Student: What is the target, and where is its site?

Tutor: It is a DUF6965 domain-containing protein from Bacteroidaceae, possibly just one domain of it. The site spans helices and neighbouring loops. Every structure and binding outcome here is a prediction from a modelled interface, not a measurement.

Student: The target sequence is: MKKIEKKVYTVEEVDELKKWFDNQTLPQSMQINSSAYSPDLKDTVAMLFEQAYICCNNPKMQGCLLLLENIKKNLEEKKGIE

The starting binder, a nanobody numbered sequentially along its chain, is: DVQLVESGGGLVQAGGSLGLSCAASGTIYFIWGAGWYRQAPGKQREMVATSSSNGSTNYADSAKGRFTISRDNAKNTVYLQMNSLKPEDTAVYYCNYKTLDIDVRKLDYWGQGTQVTVSS

Computed backbone of the complex, before any changes:
């Protein structure tokens, strides 16, 4: 399991993260199985943000935010952004 | 290192009710889908109820109107309330979580099952 530094997100931080994603051209998938219940990456990110706004400020419910940060990190790595 | 544990199964008379729960141990980052499936002796496993992260639910025709799936995302727990039980509902009931790991890979987890027996 990859180690990600624990953080509790505020609504403002979720909004900042959403603005970043809104400015991206997302690939259709990223290591996501194309099963019958497998939405594409754009739909996955949208679902994650729906939960992120519910979960912000709650230290026990930060899983979707950690996943969004990891998606962002992987997108940045693929583009060679330094 | 996620394990799903079903509970709430047992023996009940026809017309009765049972509530099943499925709890996850270990770290789950996101459940995009959850469901209950059942398998009676000599039959293939069949869907009973599913729930997506957006709140959409789907039920098998045999469960519609009698069974209710619900979720507690804070506890990573999914429930199946079964009312008006019939002997035909006798089966091993399995929960299934469709998740994303930290690497954005889809992982399916299945519980070991809980027996539901409905006597006439």
């Amino acid at each position: 399991m990859k180690k990600i530094e624990k953080k509790v997100y505020t609504v403002e931080e979720v909004d900042e993260l959403k603005k970043w994603f809104d400015n991206q051209t997302l690939p259709q998938s990223m290591q996501i199985n194309s099963s019958a219940y497998s939405p594409d990456l754009k739909d996955t990110v949208a679902m994650l943000f729906e939960q992120a706004y519910i979960c912000c400020n709650n230290p026990k419910m930060q899983g979707c935010l950690l996943l969004l940060e990891n998606i962002k990190k992987n997108l940045e790595e693929k583009k060679g952004i330094e | 290192d996620v394990q799903l544990v079903e509970s709430g199964g047992g023996l009940v008379q026809a017309g009765g009710s049972l509530g099943l729960s499925c709890a996850a141990s270990g770290t789950i980052y996101f459940i995009w889908g959850a469901g209950w499936y059942r398998q009676a002796p000599g039959k293939q496993r069949e869907m009973v109820a599913t729930s997506s992260s957006n709140g959409s639910t789907n039920y098998a025709d045999s469960a519609k109107g009698r069974f209710t799936i619900s979720r507690d995302n804070a506890k990573n727990t999914v429930y199946l309330q079964m009312n008006s039980l019939k002997p035909e509902d006798t089966a091993v009931y399995y929960c299934n979580y469709k998740t994303l790991d930290i690497d954005v890979r889809k992982l399916d987890y299945w519980g070991q099952g809980t027996q539901v027996t409905v006597s006439s």

Tutor: That binder has no reliable predicted pose. Each design makes swaps in the incumbent, the best binder so far, and is compared with it.

Student: Can you tell me whether valine in place of Arg105 improves or worsens binding?

Tutor: Neither; it looks neutral in the prediction. This removes a positive charge from the binding loop CDR3, but neither version docks convincingly. The start remains the incumbent.

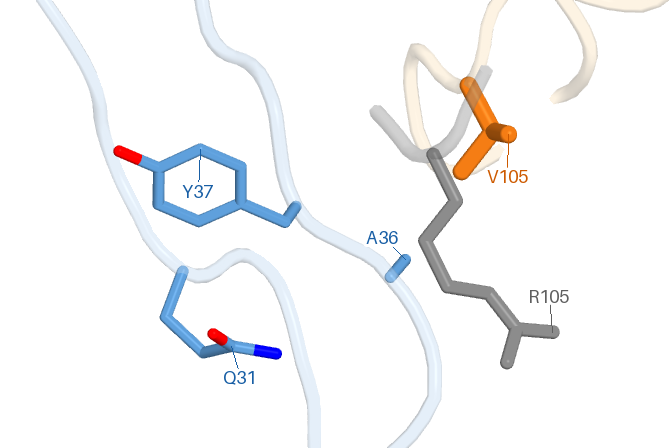
Valine in place of Arg105 near target Gln31, Ala36 and Tyr37, with the old side chain gray, the new one orange and target residues blue. These views use one predicted model apiece and draw its polar contacts as dashes; a bond that most other predictions lack is treated as absent in the text.

Student: Would glycine in place of Val104 make a stronger or weaker candidate?

Tutor: Weaker, the prediction suggests. Glycine removes a hydrophobic side chain and may loosen CDR3, though without a trustworthy pose that is conjecture.

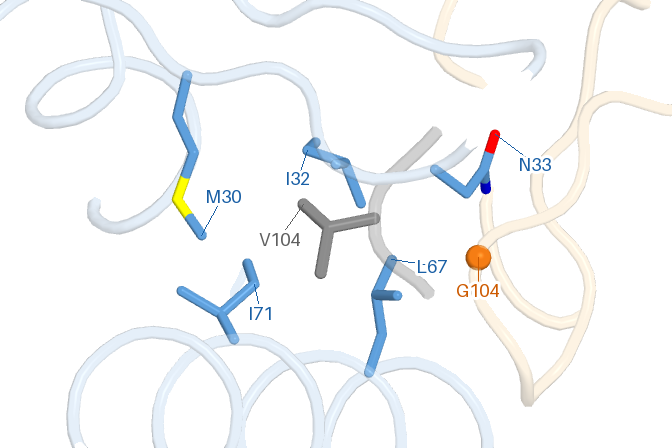
Glycine in place of Val104, with target Met30, Ile32, Leu67 and Ile71.

Student: With tryptophan in place of Tyr29 and valine in place of Ile102, would you call the binder stronger or weaker?

Tutor: Weaker, as modelled. The CDR1 ring grows while a CDR3 side chain shrinks. The binder still lacks a settled pose, and neither swap can be singled out.

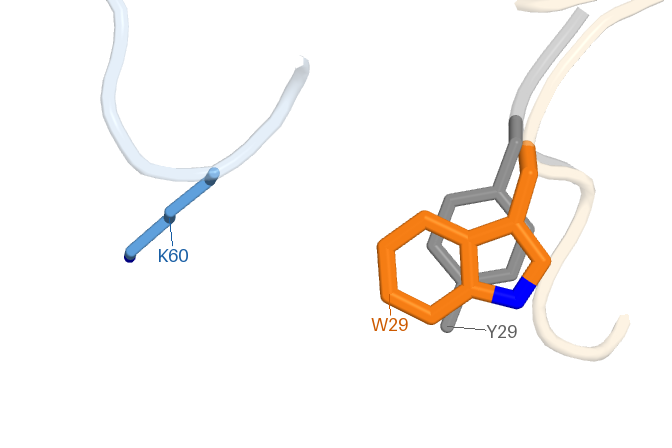
Tryptophan in place of Tyr29 near target Lys60, with the old binder laid onto the new pose.

Student: Does arginine in place of Lys98 improve or worsen binding?

Tutor: Neither, by prediction. This CDR3 swap keeps the positive charge, and docking stays uncertain. It is not kept.

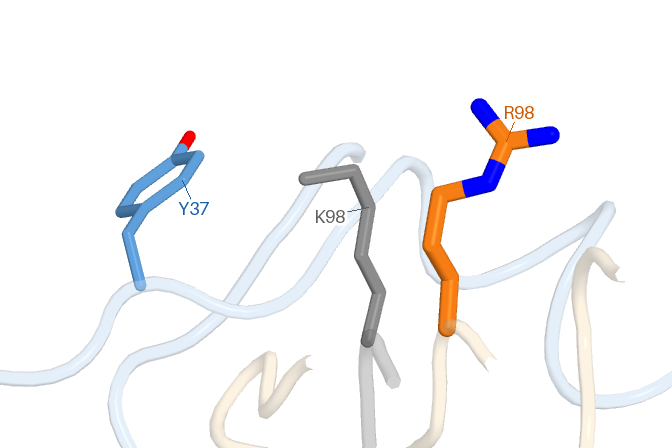
Arginine in place of Lys98, with target Tyr37.

Student: Would serine in place of Asn54, with arginine in place of Lys106, be a stronger or weaker candidate?

Tutor: It seems equivalent in the model. The CDR2 position stays polar, the CDR3 position stays positive, and no dependable interface appears. The incumbent stands.

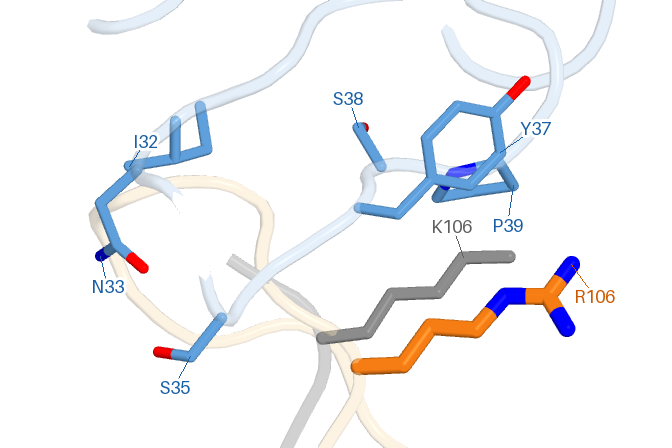
Arginine in place of Lys106, with target Asn33, Tyr37, Ser38 and Pro39.

Student: If we put alanine in place of Tyr29, is the binder stronger or weaker?

Tutor: Weaker, in the prediction. With this swap made alone, the tyrosine side chain appears to matter, although there is no credible pose to show why.

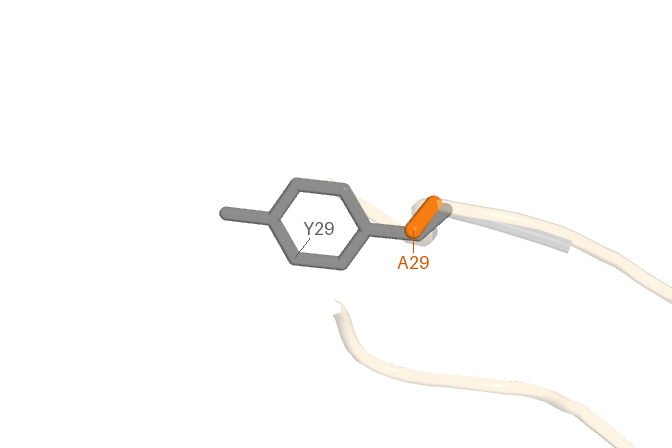
Alanine in place of Tyr29, with the old binder laid onto the new pose and no target residue close enough to draw.

Student: Do arginine in place of Asn54 and isoleucine in place of Lys106 help or hurt?

Tutor: Neither; predicted binding is about the same. A pose does emerge: Arg54 lies against target Met47 and forms a salt bridge with Glu50, while Ile106 rests on target Ser38 and Pro39. Plausible contacts need not mean a better design, and neither swap is carried forward.

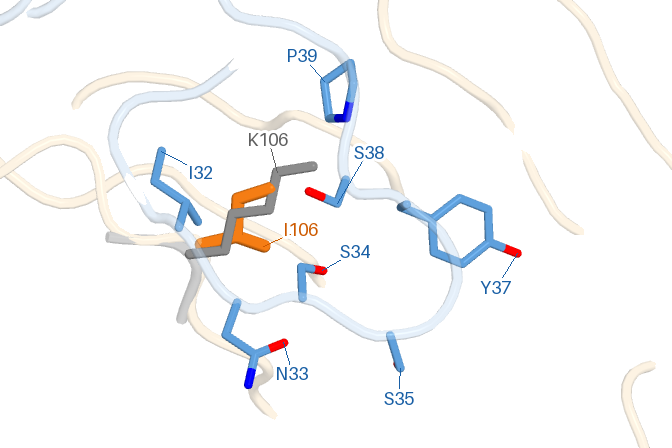
Isoleucine in place of Lys106, with target Tyr37, Ser38 and Pro39.

Student: Would histidine in place of Tyr29, with threonine in place of Leu100, make a stronger or weaker candidate?

Tutor: Weaker, it seems from the model. CDR1 and CDR3 each lose hydrophobic surface, but no reliable contacts explain the drop or divide it between them.

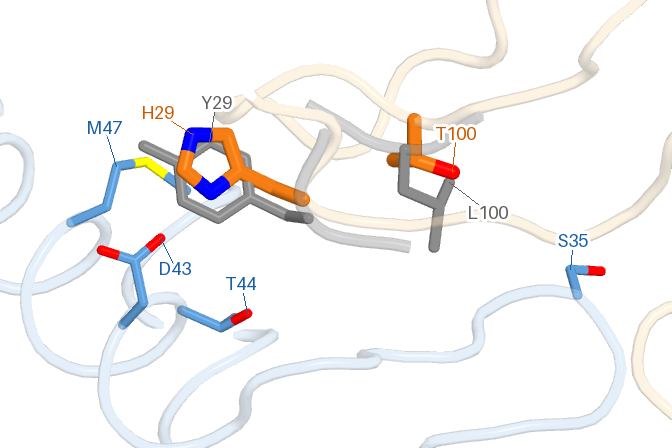
Histidine in place of Tyr29 and threonine in place of Leu100, with target Ser35, Asp43, Thr44 and Met47 and the old binder laid onto the new pose.

Student: With tryptophan in place of Ile102 and alanine in place of Asp103, is the binder stronger or weaker?

Tutor: Weaker, as computed. CDR3 gains bulk and loses a negative charge. Its placement remains uncertain, so the cause does too.

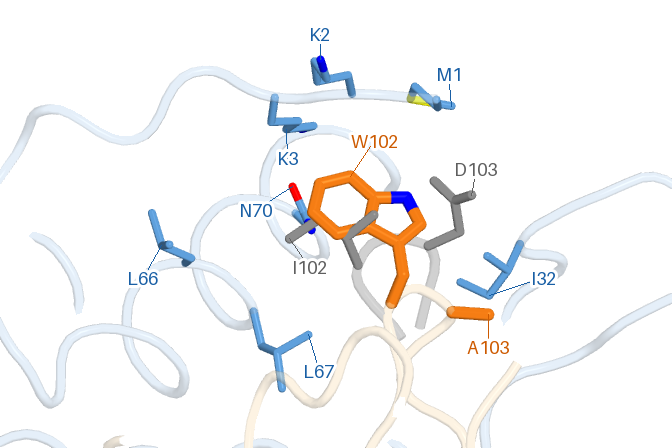
Tryptophan in place of Ile102 and alanine in place of Asp103, with target Ile32, Leu66, Leu67 and Asn70.

Student: Can you tell me whether histidine in place of Ser53 and serine in place of Lys106 improve or worsen binding?

Tutor: They improve it, in the prediction, and both enter the new incumbent. The previously unplaced binder now docks. His53 in CDR2 packs against target Met47 and hydrogen-bonds to Glu50, plausibly because its ring offers both a flat face and polar nitrogens. Ser106 rests against target Tyr37, and their backbones share a hydrogen bond. The credit belongs to the pair.

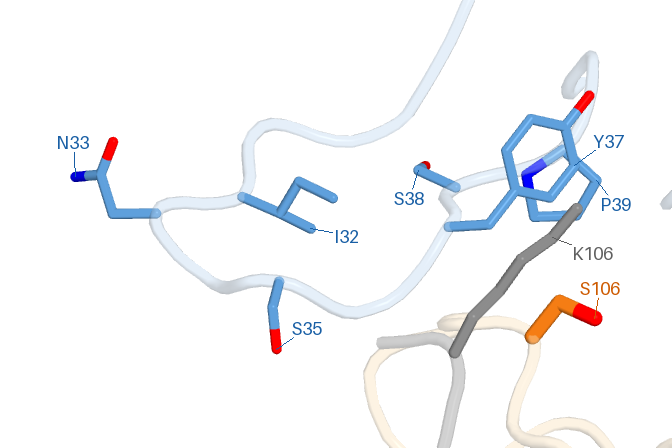
Serine in place of Lys106, with target Ser35, Tyr37, Ser38 and Pro39.

Student: Would leucine in place of both Phe30 and Val104 make a stronger or weaker candidate?

Tutor: Far stronger, the model suggests, and this becomes the incumbent. In CDR1, Leu30 keeps the phenylalanine's contacts with target Met47 and Leu48 but gives up Gln51. In CDR3, Val104 touches target Met30 and Ile71, whereas the longer leucine also reaches Ile32 and Leu67, probably filling that hydrophobic patch better.

The pose shifts too. The binder's framework joins in, with Asn73 making a backbone hydrogen bond to target Gln51 and Asn76 meeting target Met61. Binder Ile102 gains target Leu66, while binder Arg105 leaves target Ala36. With so much moving, neither swap can claim the gain alone.

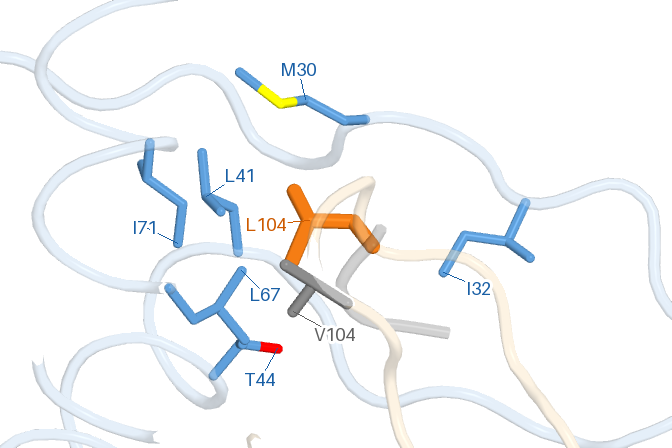
Leucine in place of Val104, with target Met30, Ile32, Leu67 and Ile71.

Student: If we put tyrosine in place of Leu30, is the binder stronger or weaker?

Tutor: Weaker, as predicted. Tyrosine keeps leucine's contacts with target Met47 and Leu48 and adds Gln51, as phenylalanine does. Touching more is not fitting better: an aromatic ring may sit less comfortably against this helix.

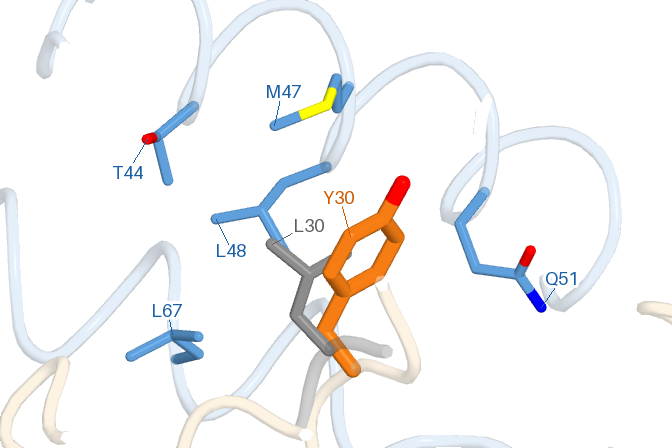
Tyrosine in place of Leu30, with target Met47, Leu48 and Gln51.

Student: Does threonine in place of Tyr29 improve or worsen binding?

Tutor: It greatly worsens predicted binding. Tyr29 lies across target Gly63, Leu66 and Leu67, and threonine fails to reach Leu66. Binder Ile102 also loses target Leu67, though binder Leu100 picks it up. Glycine leaves room on a helix surface, which a broad ring probably covers better than a short side chain.

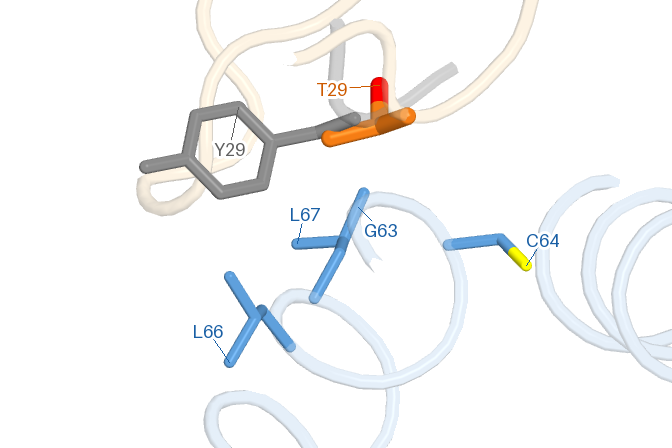
Threonine in place of Tyr29, with target Gly63, Cys64, Leu66 and Leu67.

Student: Would serine in place of Thr27, with phenylalanine in place of Ile28, be a stronger or weaker candidate?

Tutor: Much weaker, in the model. Both are in CDR1. Thr27 only grazes target Gly63, and serine makes no lasting contact. Phe28, like isoleucine, brushes target Gly63 and Cys64, and now Gln51 as well. More tellingly, binder Asn73 and Asn76 lose target Gln51 and Met61, so these edge positions may influence how the framework sits.

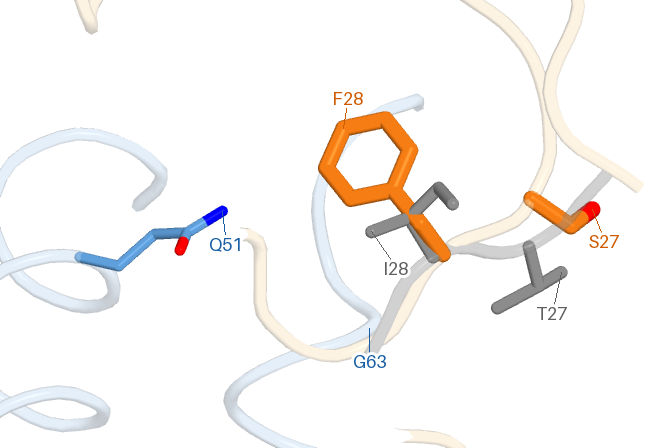
Serine in place of Thr27 and phenylalanine in place of Ile28, with target Gln51 and Gly63.

Student: With arginine in place of both Tyr29 and Leu104, is the binder stronger or weaker?

Tutor: Far weaker, by prediction, and the pose is no longer reliable. Tyr29 covers target Gly63, Leu66 and Leu67, and Leu104 sits among target Met30, Ile32, Leu67 and Ile71. Burying charge against such nonpolar surfaces is probably costly, though the two effects cannot be separated.

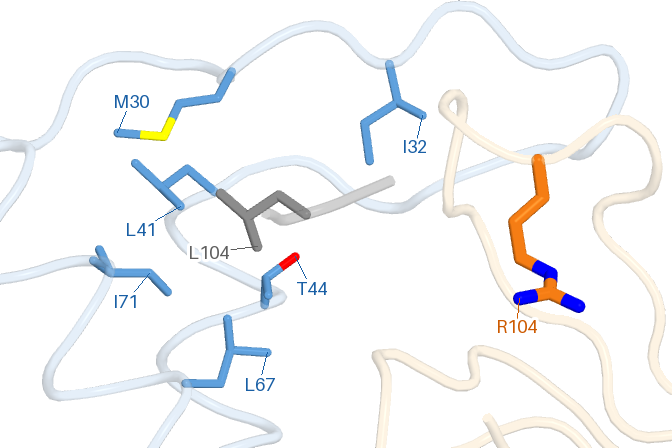
Arginine in place of Leu104, with the variant laid onto the earlier pose beside target Met30, Ile32, Leu67 and Ile71.

Student: Do phenylalanine in place of Ile28 and lysine in place of Arg105 help or hurt?

Tutor: They hurt predicted binding. Phe28 skims target Gly63 and loses isoleucine's light touch on Cys64. Lys105 just reaches target Ser35, where arginine has no steady partner. The same framework contacts with target Gln51 and Met61 vanish again. Phe28 is common to both designs, making it a suspect, but it is never tested alone.

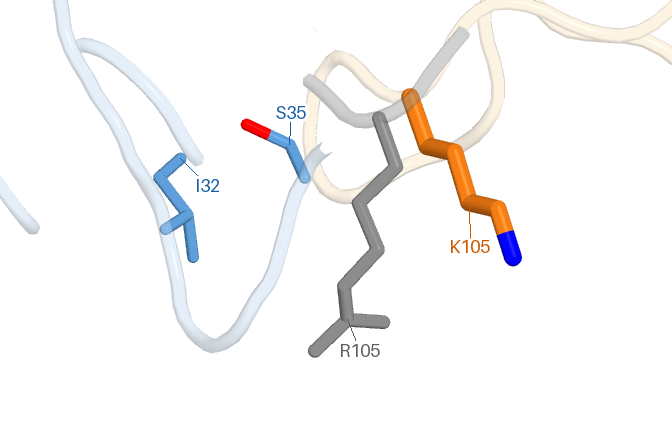
Lysine in place of Arg105, with target Ile32 and Ser35.

Student: Would proline in place of Trp32 make a stronger or weaker candidate?

Tutor: Stronger, it seems from the prediction, so proline joins the incumbent. The bulky tryptophan in CDR1 hardly meets target Met47, whereas proline packs against it. Binder His53 also gains a hydrogen bond to target Gln51. A compact, rigid residue may let the loops settle closer to that helix.

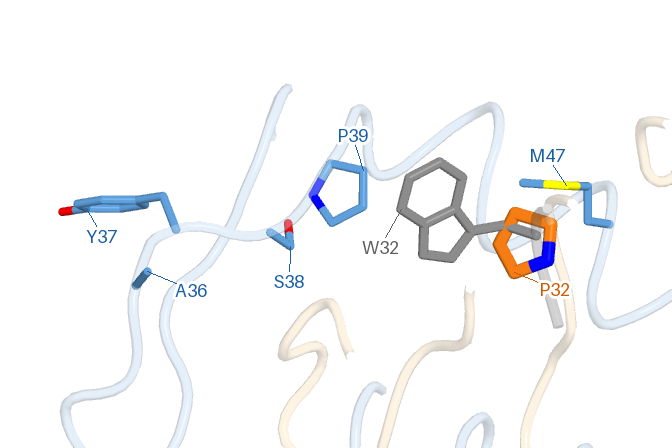
Proline in place of Trp32, with target Tyr37, Pro39 and Met47.

Student: If we put glutamate in place of Leu104, is the binder stronger or weaker?

Tutor: Far weaker, as modelled, with no convincing pose left. Leucine here contacts target Met30, Ile32, Ser38, Leu67 and Ile71, a mostly greasy patch with no positive partner for a carboxylate. This lone swap supports the inference that position 104 needs a hydrophobic side chain.

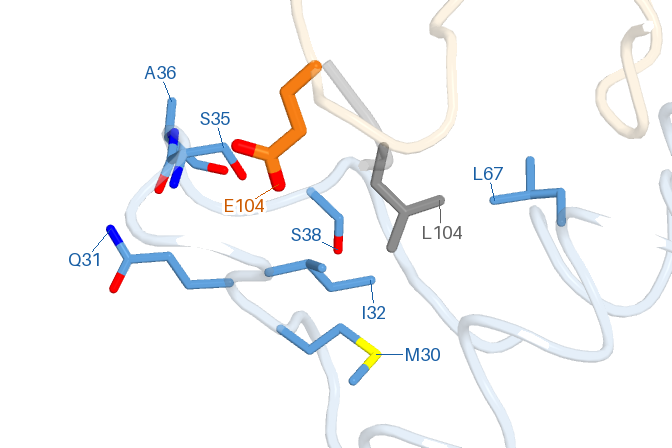
Glutamate in place of Leu104, with the variant laid onto the earlier pose beside target Met30, Ile32, Ser38 and Leu67.

Student: Do phenylalanine in place of Leu30 and methionine in place of Asp103 improve or worsen binding?

Tutor: They worsen it greatly, in the prediction. Phe30 adds target Gln51 to its Met47 and Leu48 contacts, while binder His53 loses its hydrogen bond to Gln51, perhaps through crowding. Met103 keeps aspartate's contact with target Ile32 but loses the packing and hydrogen bond with Asn33. Either swap could contribute.

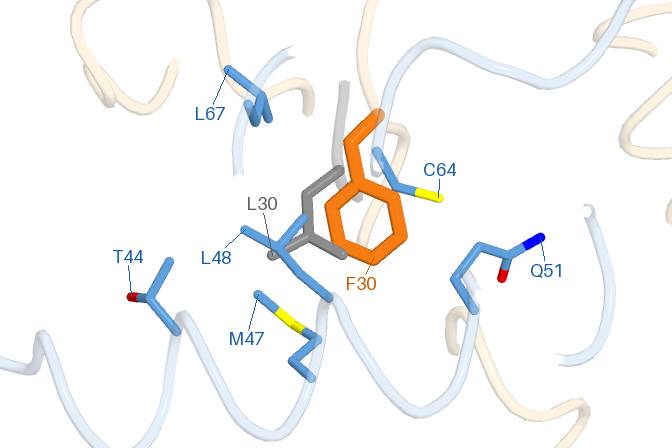
Phenylalanine in place of Leu30, with target Met47, Leu48 and Gln51.

Student: Which design is best overall?

Tutor: The incumbent carrying Leu30, Pro32, His53, Leu104 and Ser106. It is predicted to bind far better than the start, with moderate confidence in its interface.

Its sequence is: DVQLVESGGGLVQAGGSLGLSCAASGTIYLIPGAGWYRQAPGKQREMVATSSHNGSTNYADSAKGRFTISRDNAKNTVYLQMNSLKPEDTAVYYCNYKTLDIDLRSLDYWGQGTQVTVSS

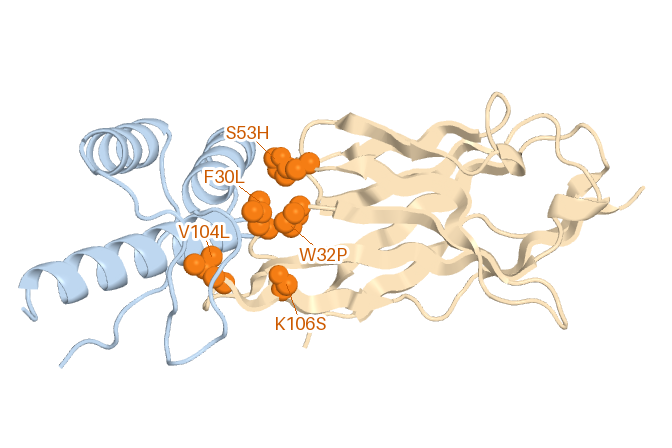
The final complex, with the target pale blue, the binder pale orange and side chains differing from the start as orange spheres.

Student: So what does this target want from a binder?

Tutor: The predictions favor a hydrophobic centre with polar contacts around it. They want leucine at binder position 104, among target Met30, Ile32, Leu67 and Ile71, and tyrosine at 29, over target Gly63, Leu66 and Leu67. Binder Ile102 adds packing on those leucines and a backbone hydrogen bond to target Asn70, while binder Leu100 rests on target Pro39.

Around target Met47, they favor nonaromatic Leu30 and compact Pro32, with His53 hydrogen-bonding to target Glu50 and Gln51. Binder Asp103 supplies a hydrogen bond to target Asn33, and framework Asn73 and Asn76 meet target Gln51 and Met61.

They argue against charge or glycine at 104, small side chains at 29 and aromatic rings at 30. Less certainly, since these swaps come paired with others, they discourage extra bulk at 28 and replacing Asp103 with a nonpolar residue.